# A nanobody against UPF0215 protein NTE_01410

Our target is UPF0215 protein NTE_01410, from the TACK group.

Target sequence: MRVFAIAESFRKAAKSSVLAGVVMRRDLVIDGMAFGRATVGGDDATGAIVSMYASLGRDDVNCILLDGLVISMYNIIDGEQVMQGTGLPVIAITFEDSKGLEGAIRHHFQQGWEEKVEKYRRLGVRERVTLKTGKALYTRCWGITQKRATAVLNAFTLQGALPEPIKVAKISARSALSL

Starting nanobody, numbered sequentially rather than by an antibody scheme: EVQLVESGGGLVQAGGSLRLFCAASGFPLRNFVMAWLRQAPGKRREWVADIYTPRYAKYADSVKDRFTISRDNAKNTVSLQMNSLKPEDTAIYFCARKGDVIVVQGGRITVNEDYWGQGTQVTVSS

Modelled complex:
Amino acid sequence: MRVFAIAESFRKAAKSSVLAGVVMRRDLVIDGMAFGRATVGGDDATGAIVSMYASLGRDDVNCILLDGLVISMYNIIDGEQVMQGTGLPVIAITFEDSKGLEGAIRHHFQQGWEEKVEKYRRLGVRERVTLKTGKALYTRCWGITQKRATAVLNAFTLQGALPEPIKVAKISARSALSL
Amino acid sequence: EVQLVESGGGLVQAGGSLRLFCAASGFPLRNFVMAWLRQAPGKRREWVADIYTPRYAKYADSVKDRFTISRDNAKNTVSLQMNSLKPEDTAIYFCARKGDVIVVQGGRITVNEDYWGQGTQVTVSS
Repeated sequence: MRVFAIAESFRKAAKSSVLAGVVMRRDLVIDGMAFGRATVGGDDATGAIVSMYASLGRDDVNCILLDGLVISMYNIIDGEQVMQGTGLPVIAITFEDSKGLEGAIRHHFQQGWEEKVEKYRRLGVRERVTLKTGKALYTRCWGITQKRATAVLNAFTLQGALPEPIKVAKISARSALSL
Repeated sequence: EVQLVESGGGLVQAGGSLRLFCAASGFPLRNFVMAWLRQAPGKRREWVADIYTPRYAKYADSVKDRFTISRDNAKNTVSLQMNSLKPEDTAIYFCARKGDVIVVQGGRITVNEDYWGQGTQVTVSS
């Protein structure tokens, strides 16, 4: 079993963000990485993630893990489109629930906000999950049951609520910004 | 050697259809985002469509619902089906390979670079 985990890092004043992706085996061995970019405030994050996966040229990845779905100043990752474009189940995690971002999206964009609000609404509701570590996180899933998604998260989480492949992806994305 | 060769352009009446083809060689198509762009006389080059995988594509608003991009990774080809053509669609159409991902695996680093074909002329008469 292998997962492809993607996380993002950006500076608010920058034009683009860095996406880092990590291929990790269930025994926590890393055997691939990919780096991509998304536009801060843009609409290209879904395509960037699909492109990063396709660029690996692999057929041995079983699941995609996402570090959140609203990144890079309201660049919204469409989990269903990631699933359809990659042919893989998708698990997105966050560490807090949200009151909703519709107002913030309308305020941030002078035009095109209607389409972003619709994309945001399609992400659906979060489900709270308590991991074997005793810590909780929130999930959204496509192409996988909540029970199986929880098993994947537990398999890749050594402590706390932060799965190892997401941790490595976050560190990698943040480090790439400093180069 | 990376090559992108467009074909299928020509003259067509408004309301008609045309299918463009892009033959790719020198790289495994499946690992790349492919695109169509166009340039009308006296205008800037305009993005038309991207295709990420056989199941995921994006389109410019001006061609949405009229054009369909597709790919055949086994044959290393990309195509653009253009329906309900308008005089405004008259342009040179370019196939492109987008370079926007770095891959590190198997002890190798692969850096993708942008490449463009020579283009094929599409002329839509009224």

Every structure and binding change here is a computed prediction, not an observation.

## CDR2 and the CDR3 strand

We begin with the binder swap Tyr52→His, which is flagged for a predicted loss of affinity. The CDR2 tyrosine rests against Gly47 and Val50 on a target helix. Histidine keeps touching Gly47 and even hydrogen-bonds to its backbone, but it lets go of Val50, and binder Thr53 stops packing against target Gly85. The new bond apparently cannot pay for the lost packing. The starting design remains our incumbent, the best so far.

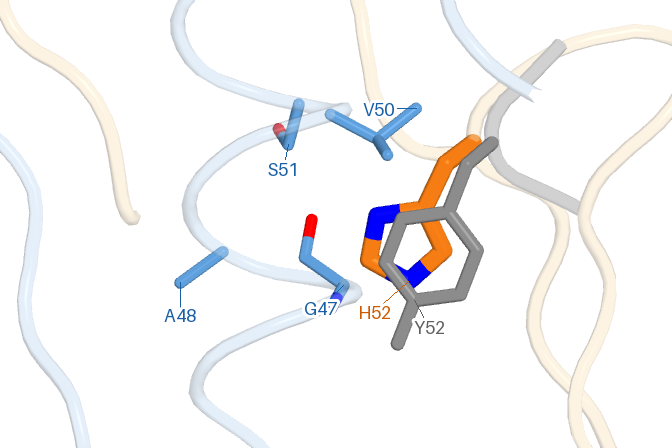
Tyr52→His beside target Gly47, Val50 and Ser51, with the old side chain gray, the new one orange and the target's residues blue. Throughout, dashed lines are the polar contacts of just the one model drawn; the text goes by what most predictions agree on, which may be fewer bonds.

As a result of Thr53→Asn and Val104→Ile, predicted affinity rises sharply. In CDR3, position 104 keeps its backbone hydrogen bond with target Met33, and the longer isoleucine now reaches Phe35 on the same strand, plausibly burying more nonpolar surface. In CDR2, Asn53 keeps the bond to the backbone of target Gly85, while binder Tyr52 trades target Gly47 for Gly85. Either swap could be responsible, and both go forward in the new incumbent.

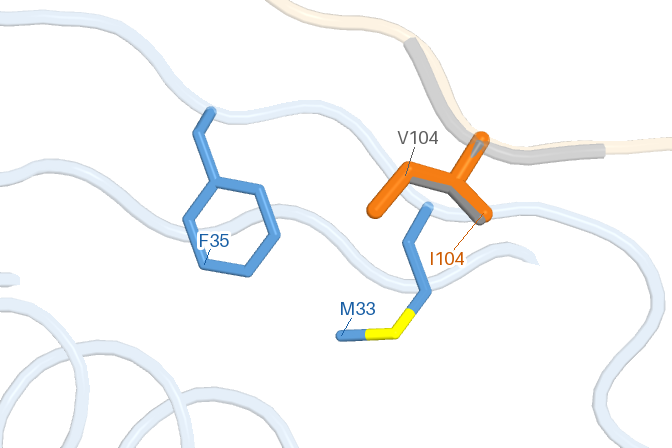
Val104→Ile with target Met33 and Phe35.

In terms of binding, Asn53→Gly with Tyr56→Phe is expected to leave the nanobody far inferior to the incumbent. Glycine has no side chain to bond with target Gly85. Phenylalanine, also in CDR2, still meets target Gln81 but loses Gly85, as does binder Tyr52. Three holds on one target residue loosen together, which probably explains the drop.

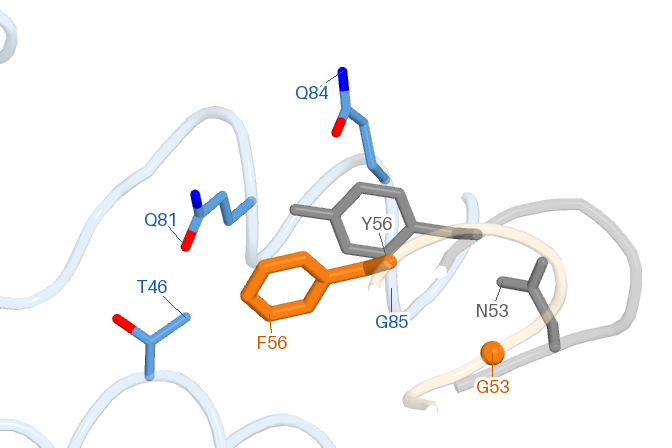
Asn53→Gly and Tyr56→Phe with target Gln81, Gln84 and Gly85.

## The base of CDR3

Next come Lys98→His and Asp114→Asn, and the flag is a predicted gain in affinity. Binder position 98 only grazes target Ser51 before and after, and position 114 has no lasting contact with the target in either form. Two charged side chains become largely neutral, but the contacts do not explain the gain. We carry both swaps forward.

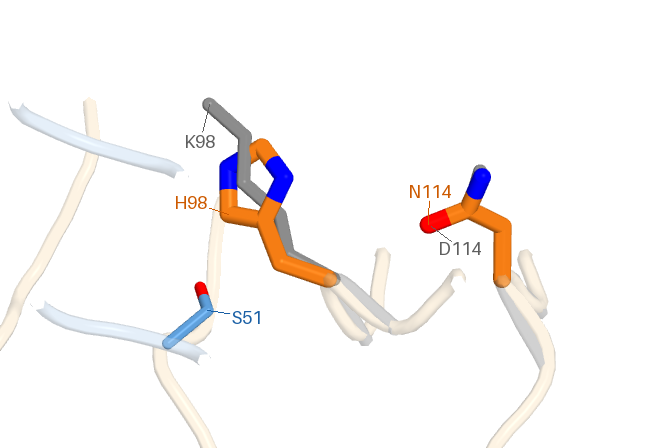
Lys98→His and Asp114→Asn, shown with target Ser51.

## The target's helices and the Phe35 strand

With Tyr56→Leu and Ile104→Leu, a great deal of predicted affinity is lost. Leu104 makes the same contacts as isoleucine with target Met33 and Phe35. Leu56, however, sits against target Gln81, where tyrosine covers Gln84 and Gly85, and binder Val33, Tyr52 and Lys58 each lose a packing contact. Suspicion therefore falls on the missing aromatic ring, though the pair cannot be separated.

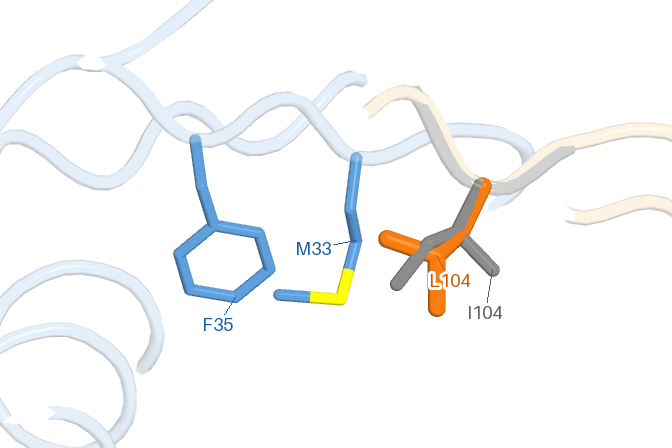
Ile104→Leu with target Met33 and Phe35.

Asn53→Thr with His98→Arg makes a binder predicted to be inferior to the incumbent. Asn53 by now hydrogen-bonds to the backbones of both Gln84 and Gly85 in the target, whereas threonine merely brushes Gly85. Arginine does as little at target Ser51 as histidine, and binder Val33 loses target Val50. The asparagine amide seems to have a reach that the shorter threonine lacks.

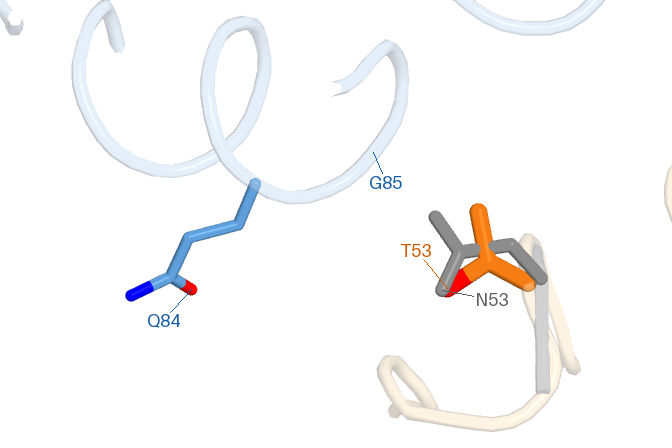
Asn53→Thr with target Gln84 and Gly85.

Val33→Leu with Ile102→Trp draws a flag for a large predicted loss. In CDR1, leucine lies against target Gly47 instead of Val50. In CDR3, tryptophan keeps the backbone bond to target Phe35 but finds no new packing for its large ring. Both swaps add bulk that may fit poorly, although the contacts hardly account for a loss this big.

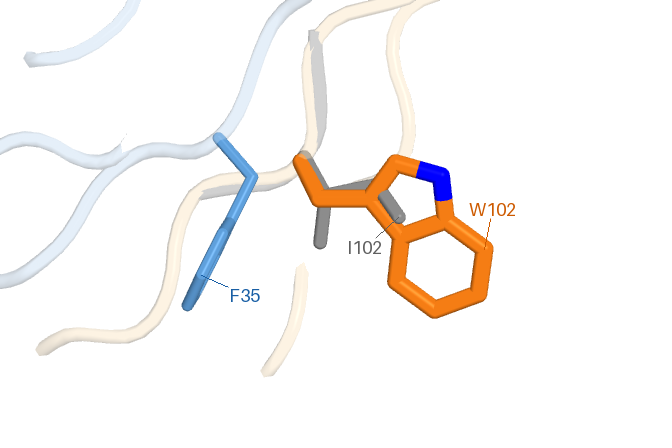
Ile102→Trp with target Phe35.

As a result of Asn53→Tyr and Val101→Asn, modelled affinity falls. Tyr53 gives up both bonds to the target backbone. Val101 in CDR3 nestles among target Ser51, Met52 and Ser55, whereas asparagine packs only against Met52 and hydrogen-bonds to Ser55. Meanwhile, binder Asn112 loses its own bond to that serine, and binder Asp100 stops packing against target Arg37. One new polar contact looks like a poor return.

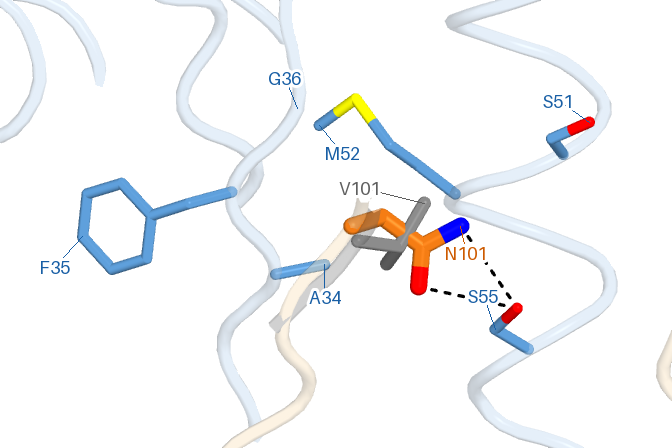
Val101→Asn with target Ser51, Met52 and Ser55.

For binding, Asn53→Ser with Ile102→Leu is expected to put the mutant below the incumbent. Leu102 keeps its backbone bond to target Phe35 and adds packing there, and binder Tyr56 gains a hydrogen bond to target Gln81. But serine only skims target Gln84 and Gly85, and binder Tyr52 loses Gly85 too. Presumably serine is too short, and the gains do not compensate.

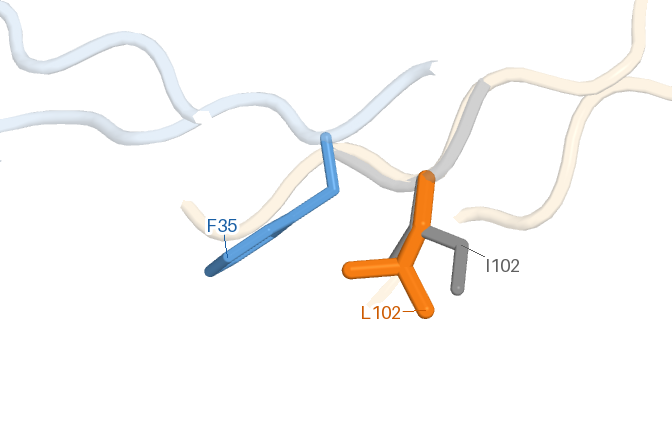
Ile102→Leu with target Phe35.

## The patches around target Gln84 and Ser55

The flag on Val33→Ser with Tyr56→Ser is a steep predicted loss of affinity. The original residues cover target Val50, Gln84 and Gly85, while neither serine keeps a stable contact. The whole nanobody shifts: its Tyr52 leaves target Val50 and Gly85, and its Asn31 loses a backbone bond to target Ser55. Small polar side chains probably offer too little surface to seat these loops.

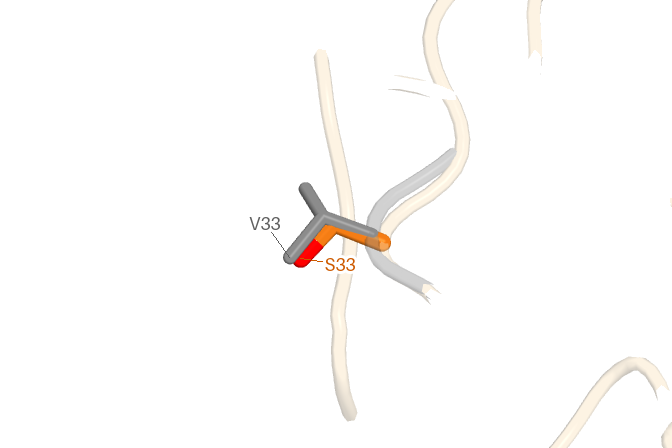
Val33→Ser, with the old binder laid onto the new pose and no target residue close enough to draw.

Following Tyr56→Leu and Val101→Tyr, computed affinity drops heavily. Tyr101 hydrogen-bonds to target Ser51 and reaches Gly36, keeping Met52 but giving up Ser55. Leu56 retains target Gly85 without Gln84, and binder Val33, Tyr52 and Lys58 again each lose a contact. Those same losses accompany the earlier Leu56 mutant, suggesting that the tyrosine helps position its neighbours.

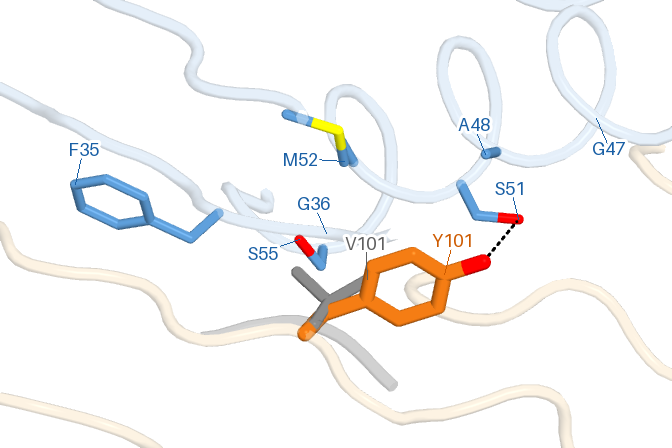
Val101→Tyr with target Gly36, Ser51, Met52 and Ser55.

Tyr56→Pro with Asn112→Pro is predicted to make the binder far inferior to the incumbent. Beforehand, Tyr56 lies on target Gln84 and Gly85, and Asn112 in CDR3 bonds to target Ser55. The mutant cannot be placed on the target with any confidence, so we have no new contacts to read. Proline restricts the backbone and could distort either loop.

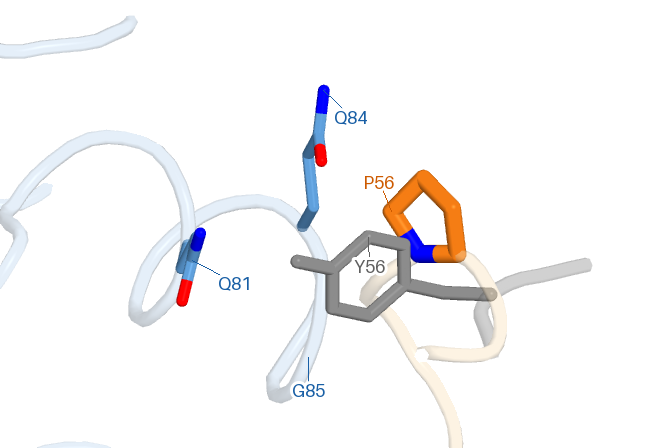
Tyr56→Pro laid onto the earlier design's pose, with target Gln81, Gln84 and Gly85.

Now take Val103→Tyr alone, which is flagged for a large predicted loss. This CDR3 valine fits against target Ser55 and Leu56, between two binder residues that pair with the target's strand. With tyrosine, no reliable binding arrangement emerges. Here we can blame a single swap, and a reasonable inference is that the ring is too big for the space.

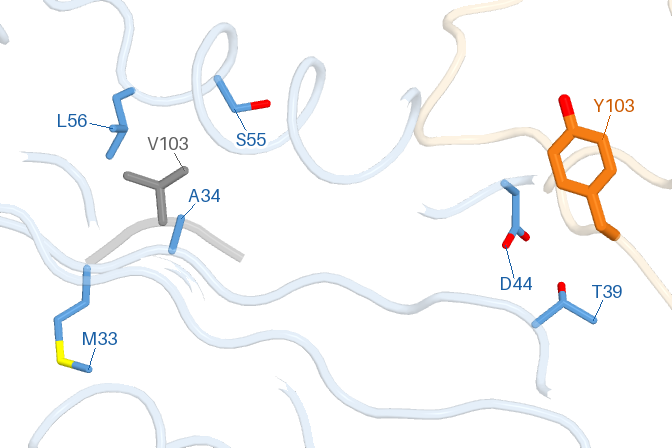
Val103→Tyr laid onto the earlier design's pose, with target Met33, Ala34, Ser55 and Leu56.

As a result of Lys58→Val, predicted affinity is gained. The CDR2 lysine both packs against and hydrogen-bonds to target Gln81, which valine scarcely reaches. Nearby, binder Tyr52 regains target Gly47, while binder Tyr56 loses target Gly85. The direct contacts do not explain the improvement; perhaps holding a flexible, charged chain at the interface costs more than its bond returns. Val58 joins the incumbent.

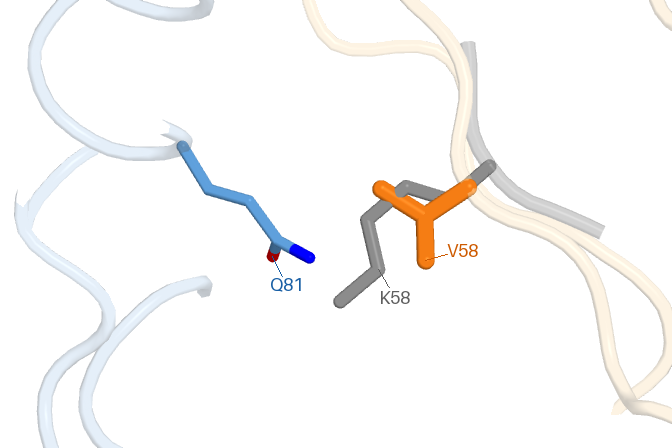
Lys58→Val with target Gln81.

In terms of binding, Tyr56→Asn with Asn112→Ser is expected to fall far short of this new incumbent. Tyr56 now rests on target Gln81 and Gln84, and Asn112 still bonds to target Ser55. The mutant's placement is too uncertain to interpret. Both side chains shrink, so the binder may be losing support in two places at once.

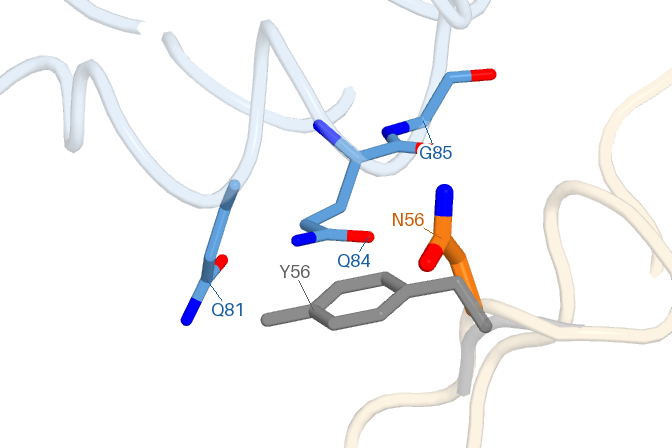
Tyr56→Asn laid onto the earlier design's pose, with target Gln81, Gln84 and Gly85.

For Tyr56→Leu with Val103→Ser, the flag is a large predicted loss. This time leucine keeps the tyrosine's partners, target Gln81 and Gln84. Ser103, though, makes only glancing contact where valine sits snugly against target Ser55 and Leu56, and binder Asn31, Val101 and Asn112 each lose an interaction with Ser55. Valine may brace that whole patch, but we cannot clear the leucine of blame.

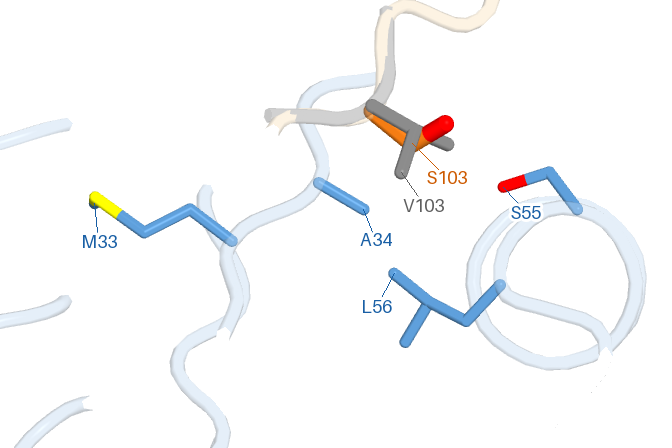
Val103→Ser with target Met33, Ala34, Ser55 and Leu56.

With Asn53→Arg and Val101→Tyr, modelled affinity falls a long way. Arginine keeps the bond to the backbone of target Gln84 but only leans on Gly85. Tyr101 again exchanges target Ser55 for Gly36, while binder Asn112 loses its Ser55 bond and binder Asp100 its packing against target Arg37. The larger side chains seem to find contacts at their neighbours' expense.

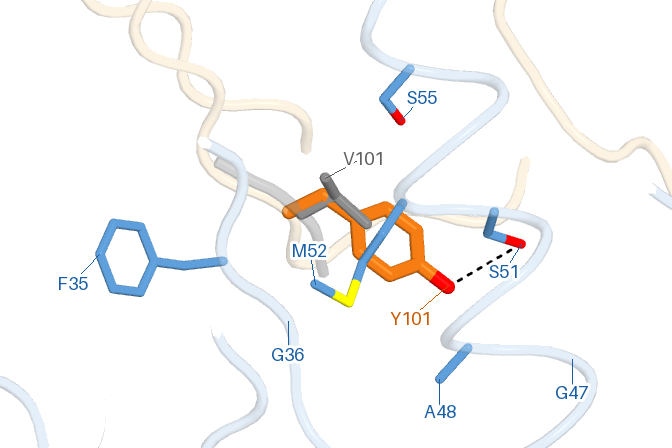
Val101→Tyr with target Gly36, Ser51, Met52 and Ser55.

## The interface as a whole

The best design overall carries Thr53→Asn, Lys58→Val, Lys98→His, Val104→Ile and Asp114→Asn. It is predicted to bind far better than the start, and its modelled interface is confident.

Final sequence: EVQLVESGGGLVQAGGSLRLFCAASGFPLRNFVMAWLRQAPGKRREWVADIYNPRYAVYADSVKDRFTISRDNAKNTVSLQMNSLKPEDTAIYFCARHGDVIVIQGGRITVNENYWGQGTQVTVSS

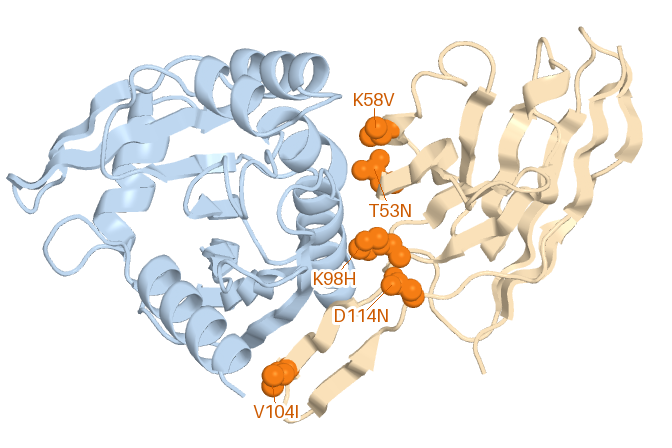
The final complex, with the target pale blue, the binder pale orange and the side chains that differ from the start as orange spheres.

So what does this target want? The predictions favor a CDR3 whose positions 102 and 104 pair backbone to backbone with target Phe35 and Met33, with Ile104 also touching Phe35. Beside them, they favor compact, nonpolar valines at 101 and 103 against the target helix from Ser51 to Leu56. Polar contacts surround that core in the final model: binder Asn31 and Asn112 bond to target Ser55, His98 to target Ser51 and Gln105 to target Leu56 and Arg58, while Asp100 forms a salt bridge with target Arg37.

In the other loops, the predictions favor Val33 and the aromatic Tyr52 over target Val50, an Asn53 amide bonding to the backbone of target Gln84 and Gly85, and Tyr56 against target Gln81 and Gln84. Every mutant lacking Tyr56 fares far worse, though each carries a second swap. At binder position 58, valine is preferred to lysine, and His98 with Asn114 is preferred to the charged pair.

The predictions argue against bulky rings at binder positions 101 to 103, most clearly at 103, and against small polar residues or proline in place of the packing side chains. They also discourage giving up established packing just to add a hydrogen bond.